Side-chain recognition between an antibody Fv and the sulfur carrier protein ThiS

Target, ThiS from Fusobacteriota (possibly a single domain): MAVTINGLIEKNVIGKTIEELINMKKLEKKSLIVEYNYNILKKENWDSTIIDDKDNIELLNFVGGG

Starting antibody, numbered sequentially along each chain: VH: EVQLQQSGPELVKPGASVKMSCKASGYDFEGHRIHWNKQSHGKSLEWIGYILPIIDLTGYNHKFKGKATLTVDKSSSTAYMDVRTLTSEDSAVYYCGRAEGPAIAYWGQGTTLTVSS VL: DVLMTQTPLSLPVSLGDQASISCRSSQTVLDLAGNNMLEWYLQKPGQSPKLLIYKASNRASGVPDRFSGSGSGTDFTLKISRVEAEDLGVYYCFQDLHSPYTFGGGTKLEIK

Predicted starting complex, target first:
């Protein structure tokens, strides 16, 4: 069982929410874009989206985006 | 329903540039990647690249880097592809497509480009 | 670049036959998490491609259950259990794991 985050295998994240993942990685949330299984995940859904086996997650920190 | 409406056919001379469009409707334009593909007459498809409109993130097939430029206008929900320094080998049908998950699930009708001297 | 080799190039069938189309990749398209990053498309004459199968084995919305995809890693198969006239056209496999993403050369399904 494995999850891919930014192209790397991550273990021990299955069952956590996307928001919990962001907090664990200490990422700045204001400019963060999350692609969850190849679709943009809006911030309002970060707390309710639970990471599952084979998920692909891209954490995109975009400077200067509005 | 998701729709992608591409601009009409182009007949151009070698050395020119062309900018073709892909107007999207029926979904949240900013949240899904738009892919572009080339199909020369009677041949397979060739992936050109994608753009993710929310942050203008592009990825290009190395064969098309410098040749094709992908942009968007978020206010009109329109994706564009600019193809420069045209030769007869650029003659093809060009498709835009919207991603759903990893796959290109929704395709425009194609824009036929003919480069002829 | 990942080379996608389809066989056969042309597949003549009678209506009602089973059809089987093969796609082989020069590199594995199985990602690190265990997903097979391979799609099948059908392009009917004069039309845009239409998604049939994603991630090797999942039917896209509205695709009849006579279409099935299988395989893993480097070897993939699309099967049509009972060919209908609307199934005729060119079938393409497509990998979207390794940039540049690449299509197979196509398999033309036609009436003999």
């Amino acid at each position: 069982m494995a999850v891919t985050i930014n192209g790397l295998i991550e273990k021990n994240v299955i069952g956590k929410t996307i928001e919990e993942l962001i907090n664990m990685k200490k990422l700045e949330k204001k400019s963060l874009i999350v692609e969850y299984n190849y679709n943009i995940l809006k911030k309002e859904n970060w707390d309710s989206t639970i990471i599952d086996d084979k998920d692909n997650i891209e954490l995109l920190n975009f400077v200067g985006g509005g | 329903e998701v729709q992608l409406q591409q601009s009409g056919p182009e007949l151009v001379k070698p050395g020119a540039s062309v900018k073709m469009s892909c107007k999207a409707s029926g979904y949240d334009f900013e949240g899904h990647r738009i892919h572009w593909n080339k199909q020369s007459h009677g041949k397979s498809l060739e992936w050109i690249g994608y753009i993710l409109p929310i942050i203008d993130l592009t990825g290009y097939n190395h064969k098309f880097k410098g040749k094709a430029t992908l942009t968007v206008d978020k206010s009109s929900s329109t994706a564009y592809m600019d193809v420069r320094t045209l030769t007869s080998e650029d003659s093809a049908v060009y498709y835009c497509g919207r991603a759903e998950g990893p796959a290109i699930a929704y395709w425009g009708q194609g824009t036929t480009l003919t480069v002829s001297s | 670049d990942v080379l996608m080799t389809q066989t056969p190039l042309s597949l003549p069938v009678s209506l009602g036959d089973q059809a089987s189309i093969s796609c082989r990749s020069s590199q594995t398209v199985l990602d690190l998490a265990g997903n097979n990053m391979l799609e099948w498309y059908l392009q009917k004459p004069g039309q845009s491609p239409k998604l049939l199968i994603y991630k090797a084995s999942n039917r896209a919305s509205g695709v009849p259950d006579r279409f099935s995809g299988s395989g893993s890693g480097t070897d993939f198969t699309l099967k049509i259990s009972r060919v209908e006239a609307e199934d005729l056209g060119v079938y393409y496999c497509f990998q979207d794991l390794h940039s540049p993403y690449t299509f197979g050369g196509g398999t033309k399904l036609e009436i003999k």

The site combined target strand residues Ile33, Glu35 and Leu60 with loops around Thr4, Asn37 to Lys42, Lys54 and Phe62. The heavy-chain loops met Glu35 and the hydrophobic residues nearby, while the first light-chain loop lay against Lys54. All structures and binding effects here were computed, and none was measured. Each design was made from, and compared with, the baseline, meaning the best design up to that point.

The first swap was heavy-chain p.Gly31Leu, where glycine had only grazed target Ile40. Predicted binding was improved, and this became the baseline. Leucine rested against target Ile40 and Lys42, probably supplying nonpolar surface that glycine lacked.

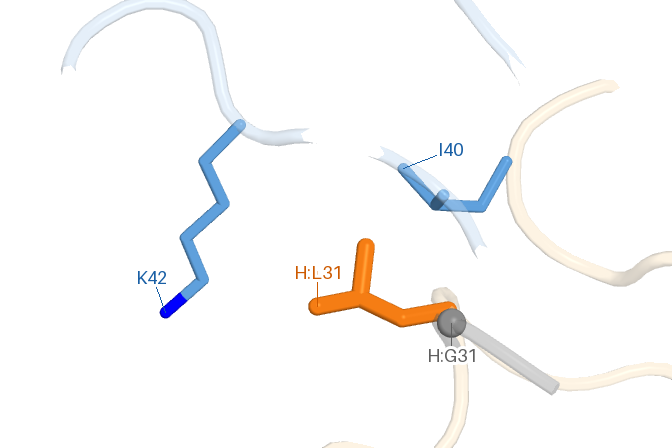
Heavy-chain p.Gly31Leu beside target Ile40 and Lys42, with the old side chain gray, the new one orange and target residues blue. Throughout, dashed lines are the polar contacts of just the one model drawn; a bond that most other predictions lack is treated as absent in the text.

Heavy-chain p.Leu52Asn replaced another neighbour of target Ile40. Predicted affinity was higher, and the swap was kept. Asparagine hydrogen-bonded to target Glu35, while heavy-chain Leu31 gained a backbone hydrogen bond to target Ile40 and heavy-chain His32 bonded to target Asn39. The benefit may have come partly from this better seating of the adjacent loop.

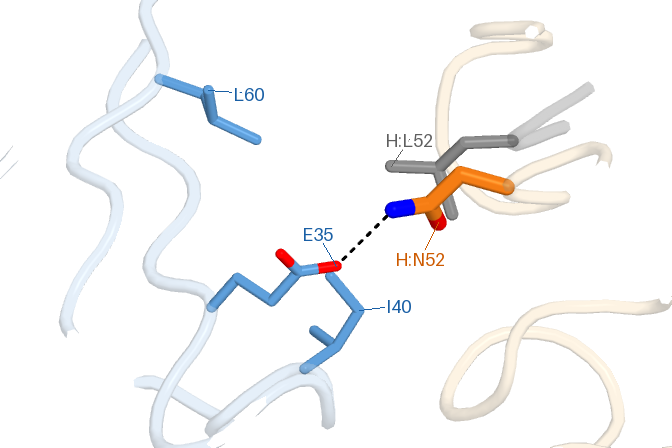
Heavy-chain p.Leu52Asn with target Glu35, Ile40 and Leu60.

Heavy-chain p.Leu31Phe, p.Ile54Val and p.Ile55Phe were combined with light-chain p.Ala33Val. The old heavy-chain residues had covered target Ile33, Ile40, Lys42 and Phe62, and the alanine had touched target Lys54. The design was expected to be a weaker binder. These contacts survived, with heavy-chain Phe55 adding target Ile33 and light-chain Val33 adding target Ala2, Val3 and Thr4, so the contacts did not explain the decline.

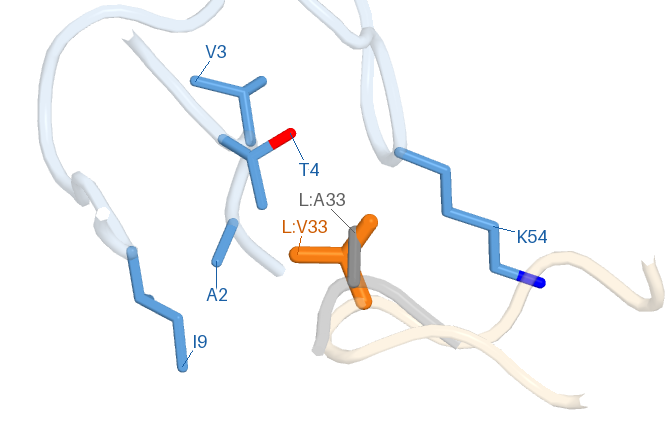
Light-chain p.Ala33Val with target Ala2, Val3, Thr4 and Lys54.

The next design joined heavy-chain p.Asp56Phe and p.Leu57Arg to light-chain p.Asp31Ser and p.Ala33Glu. Only the alanine had held a steady contact, with target Lys54. Predicted binding was improved, and all four swaps were carried forward. Light-chain Glu33 hydrogen-bonded to target Thr4 and Asn56, while the other new residues made little or no contact. Those bonds plausibly outweighed the packing lost by light-chain Leu32 and Asn35, although no swap was isolated.

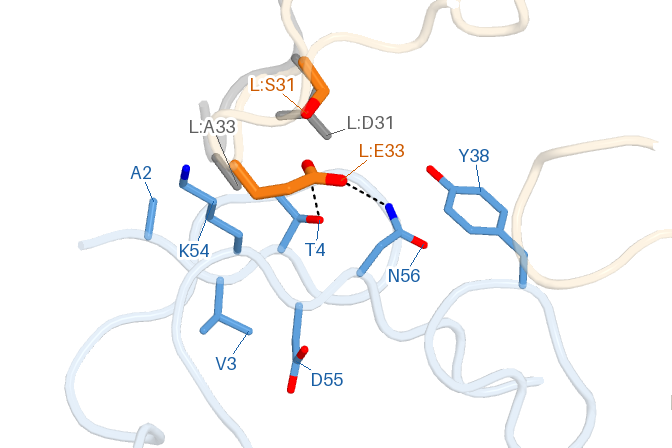
Light-chain p.Ala33Glu and p.Asp31Ser near target Thr4, Lys54 and Asn56.

Heavy-chain p.Ile55Met, at a contact with target Ile33 and Phe62, accompanied light-chain p.Glu33His, at the bonds to target Thr4 and Asn56. Predicted affinity was lower. Methionine additionally reached target Leu60, while histidine kept the Thr4 bond but merely lay against Asn56. Giving up a carboxylate near target Lys54 may have cost more than the added packing returned.

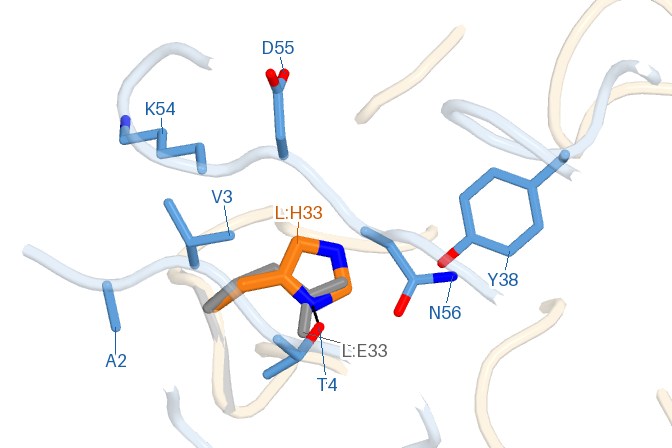
Light-chain p.Glu33His with target Thr4, Lys54, Asp55 and Asn56.

Light-chain p.Glu33Lys altered the same hydrogen-bonding residue, together with heavy-chain p.Ile54Phe, where isoleucine had fitted against target Ile33 and Ile40. Predicted binding was greatly reduced, and no reliable pose emerged. A positive charge beside target Lys54, an oversized ring against the isoleucines, or both could have been responsible.

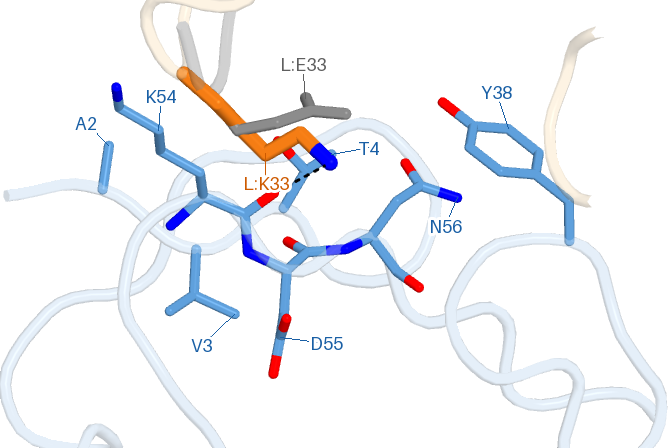
Light-chain p.Glu33Lys with target Thr4, Lys54 and Asn56.

Heavy-chain p.Asp28Asn, p.Ile55Lys and p.Glu100Tyr came with light-chain p.Asn35Tyr. The original residues had provided, respectively, a salt bridge to target Lys42, packing against Ile33 and Phe62, a hydrogen bond to Asn39 and another to the Lys54 backbone. The design was expected to be a much weaker binder and could not be placed with confidence. Altering several polar anchors while putting a charge on a hydrophobic patch left no single suspect.

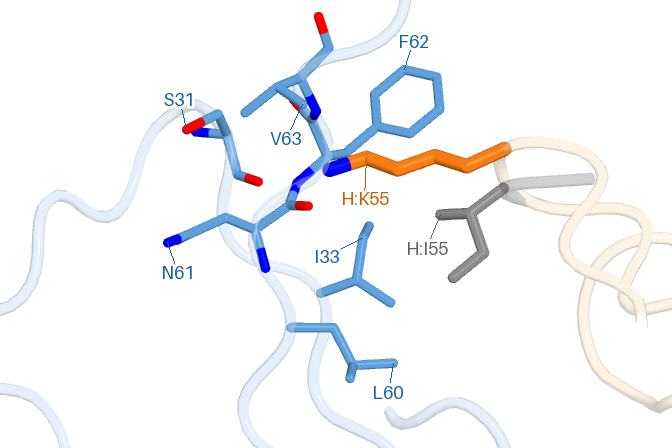
Heavy-chain p.Ile55Lys, laid onto the baseline pose, with target Ile33, Leu60 and Phe62.

Heavy-chain p.Arg57Leu restored the starting residue where arginine had just brushed target Leu60. Predicted binding was essentially unchanged, and the baseline kept arginine. Leucine made no lasting contact, suggesting that this position had contributed little to the earlier four-swap gain.

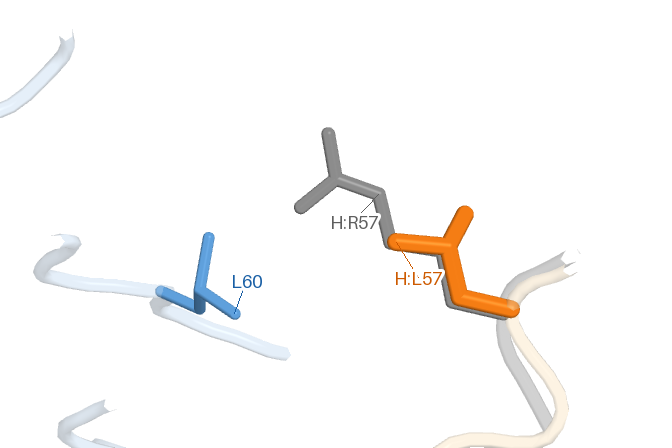
Heavy-chain p.Arg57Leu with target Leu60.

Heavy-chain p.Arg33Leu and p.Pro102Asn replaced a salt-bridge partner of target Glu35 and a residue resting on target Tyr38. Predicted affinity was far lower, with the binding geometry left uncertain. Leucine could offer the Glu35 carboxylate neither charge nor hydrogen bonds, a plausible cause that this pair alone could not establish.

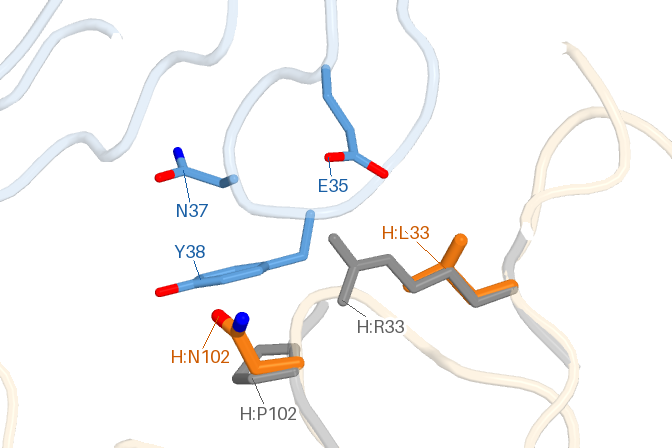
Heavy-chain p.Arg33Leu and p.Pro102Asn, laid onto the baseline pose, with target Glu35, Asn37 and Tyr38.

Heavy-chain p.Asp28Ile changed the residue paired with target Lys42, and light-chain p.Asn35Asp changed the one bonded to the target Lys54 backbone. Predicted binding was sharply reduced, and no dependable complex was obtained. Isoleucine cannot form a salt bridge, and aspartate lacks the amide that can donate to a backbone carbonyl, so both anchors may have been lost.

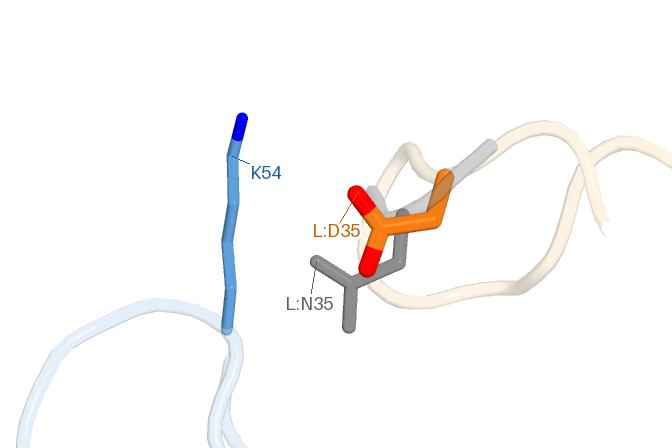
Light-chain p.Asn35Asp with target Lys54.

Heavy-chain p.Asn52Met, at the hydrogen bond to target Glu35, was paired with heavy-chain p.Pro102Asn, at the contact with target Tyr38. This design was expected to be a stronger binder and became the baseline. Methionine and heavy-chain Ile55 now both lay against target Leu60, and the new asparagine stayed on Tyr38. Fuller burial of Leu60 may have repaid the loss of the Glu35 bond and of the bond from light-chain Glu33 to target Asn56. The tolerance of p.Pro102Asn here also implicated p.Arg33Leu in the earlier pair.

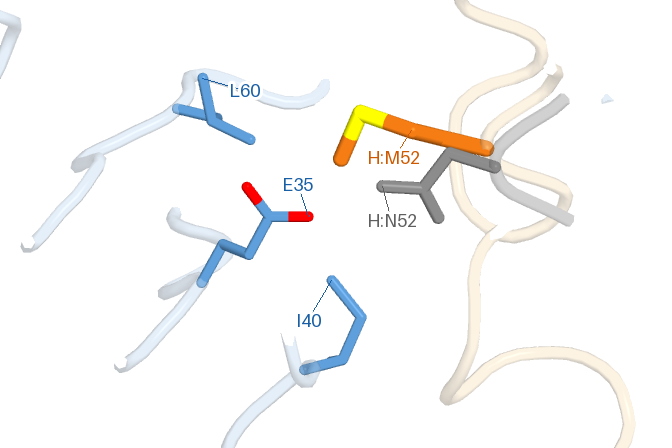
Heavy-chain p.Asn52Met with target Glu35, Ile40 and Leu60.

Heavy-chain p.Arg57Leu, at the edge of target Leu60, was tried again with light-chain p.Asn35Gly, at the bond to the target Lys54 backbone. Predicted affinity was lower. Neither new residue held a steady contact. Since the heavy-chain swap had been neutral on the previous baseline, the missing asparagine bond was the likelier cause.

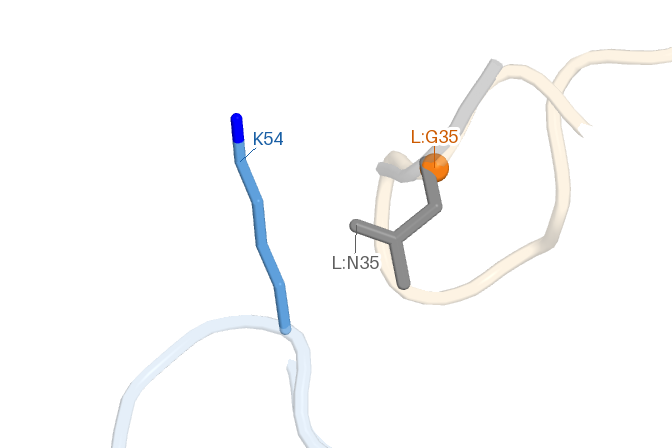
Light-chain p.Asn35Gly with target Lys54.

In heavy-chain p.Gly101Met and light-chain p.Glu33Trp, the glycine backbone had bonded to target Asn39, and the glutamate had bonded to target Thr4 while touching Val3 and Lys54. Predicted binding was greatly reduced. Methionine met target Asn37 and tryptophan spread over target Thr4, Ile9 and Lys54, but both hydrogen bonds disappeared, as did that from heavy-chain Glu100 to target Asn39. Added bulk apparently made a poor substitute for polar pairing.

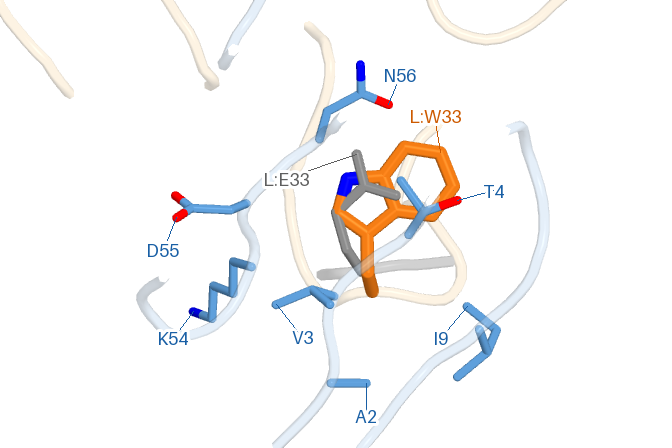
Light-chain p.Glu33Trp with target Thr4, Ile9 and Lys54.

Heavy-chain p.Arg33Ser replaced the salt-bridge partner of target Glu35, alongside light-chain p.Gly34Glu, where glycine had skimmed target Lys54. Predicted affinity was much lower. Serine made no stable contact, and glutamate stayed peripheral. Heavy-chain Asp28, Leu31 and His32 also lost their bonds to target Lys42, Ile40 and Asn39, suggesting that arginine had helped hold the whole loop in place.

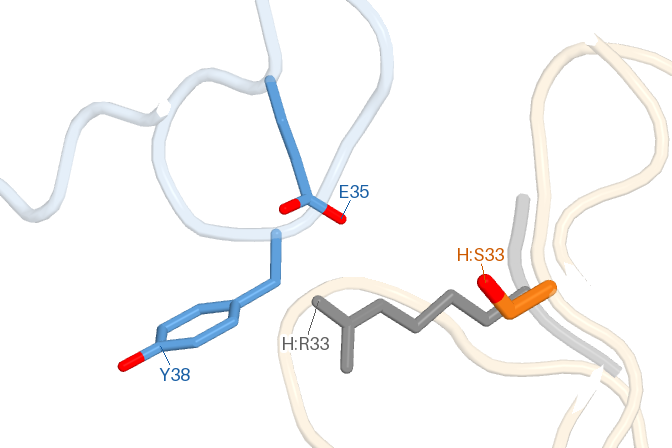
Heavy-chain p.Arg33Ser with target Glu35 and Tyr38.

Another design carried heavy-chain p.Arg33Phe, p.Ile54Phe, p.Phe56Asn and p.Gly101His. The old residues had engaged, in order, target Glu35, the Ile33 and Ile40 pair, the terminal Gly65 and Gly66, and Asn39. It was expected to be a far weaker binder, and its pose was unresolved. Three new rings may have crowded the interface while leaving Glu35 unpaired.

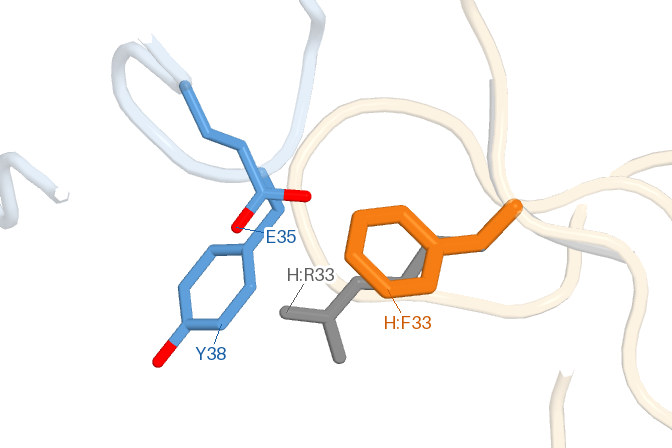
Heavy-chain p.Arg33Phe, laid onto the baseline pose, with target Glu35 and Tyr38.

Heavy-chain p.Ile55Phe and p.Gly101Asp changed a contact with target Leu60 and Phe62 and a residue whose backbone bonded to target Asn39. Predicted binding was reduced. Phenylalanine extended to target Ile33 and aspartate added a bond to Asn39, but heavy-chain Ile54 and Glu100 lost those same partners. The newcomers seemed to displace their neighbours rather than reinforce them.

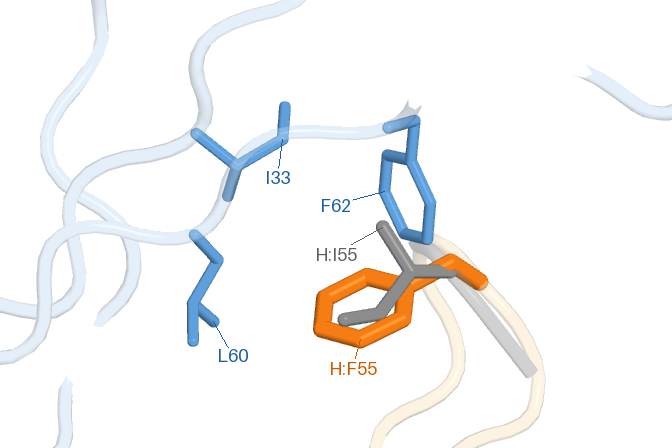
Heavy-chain p.Ile55Phe with target Ile33, Leu60 and Phe62.

Heavy-chain p.Arg33Gln and p.Phe56Leu altered the residues facing target Glu35 and the target's terminal glycines. Predicted affinity was about the same, and the baseline stood. Leucine made no steady contact, but glutamine hydrogen-bonded to Glu35, and heavy-chain Arg57 took over the salt bridge. Keeping that carboxylate paired probably distinguished this design from those with leucine, serine or phenylalanine at heavy-chain position 33.

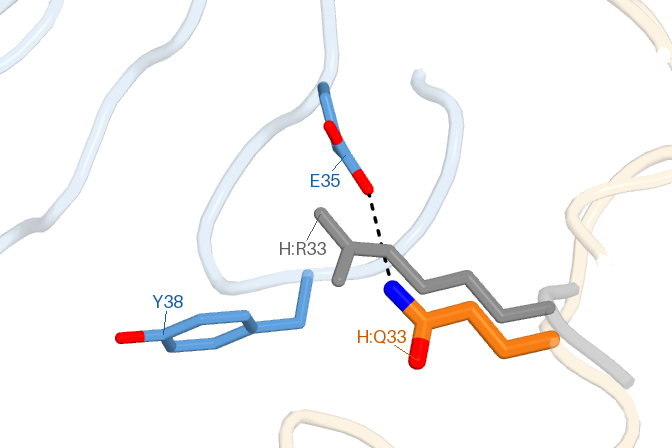
Heavy-chain p.Arg33Gln with target Glu35 and Tyr38.

The best design was therefore the baseline established by heavy-chain p.Asn52Met and p.Pro102Asn. It also retained heavy-chain Leu31, Phe56 and Arg57 and light-chain Ser31 and Glu33. Its interface was modelled with confidence, and its predicted affinity was far higher than at the start.

Final antibody: VH: EVQLQQSGPELVKPGASVKMSCKASGYDFELHRIHWNKQSHGKSLEWIGYIMPIIFRTGYNHKFKGKATLTVDKSSSTAYMDVRTLTSEDSAVYYCGRAEGNAIAYWGQGTTLTVSS VL: DVLMTQTPLSLPVSLGDQASISCRSSQTVLSLEGNNMLEWYLQKPGQSPKLLIYKASNRASGVPDRFSGSGSGTDFTLKISRVEAEDLGVYYCFQDLHSPYTFGGGTKLEIK

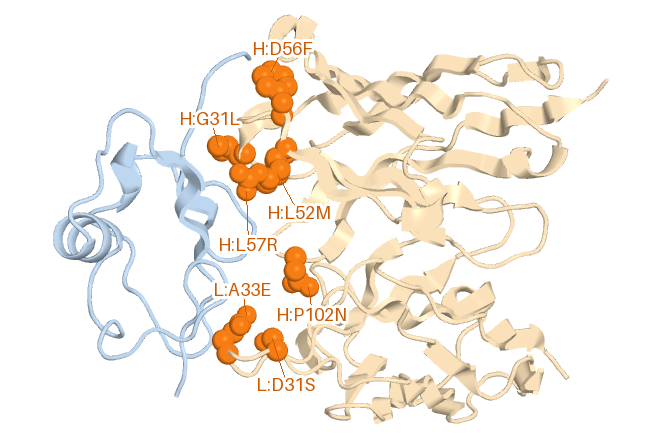
The final complex, with the target pale blue, the antibody pale orange and side chains differing from the start as orange spheres.

The predictions favored a binder that paired the target's polar groups and covered its hydrophobic patches with aliphatic side chains. Target Glu35 called for arginine at heavy-chain position 33, or glutamine with another arginine nearby. Target Lys42 suited heavy-chain Asp28, and target Asn39 was held by heavy-chain His32, Glu100 and the backbone of Gly101. Heavy-chain Leu31, Met52, Ile54 and Ile55 covered target Ile33, Ile40, Leu60 and Phe62, while heavy-chain Asn102 and light-chain Met37 met target Tyr38. Around target Thr4 and Lys54, the preferred light-chain residues were Glu33 and the hydrogen-bonding amide of Asn35.

The predictions disfavored leaving target Glu35 unpaired, replacing heavy-chain Asp28 or Gly101, placing aromatic rings at heavy-chain positions 54 and 55, and exchanging light-chain Asn35 or Glu33, especially the latter for lysine or tryptophan. Because these warnings came from combined swaps, they remained inferences, but extra contact seldom appeared to repay the loss of a well-placed polar bond.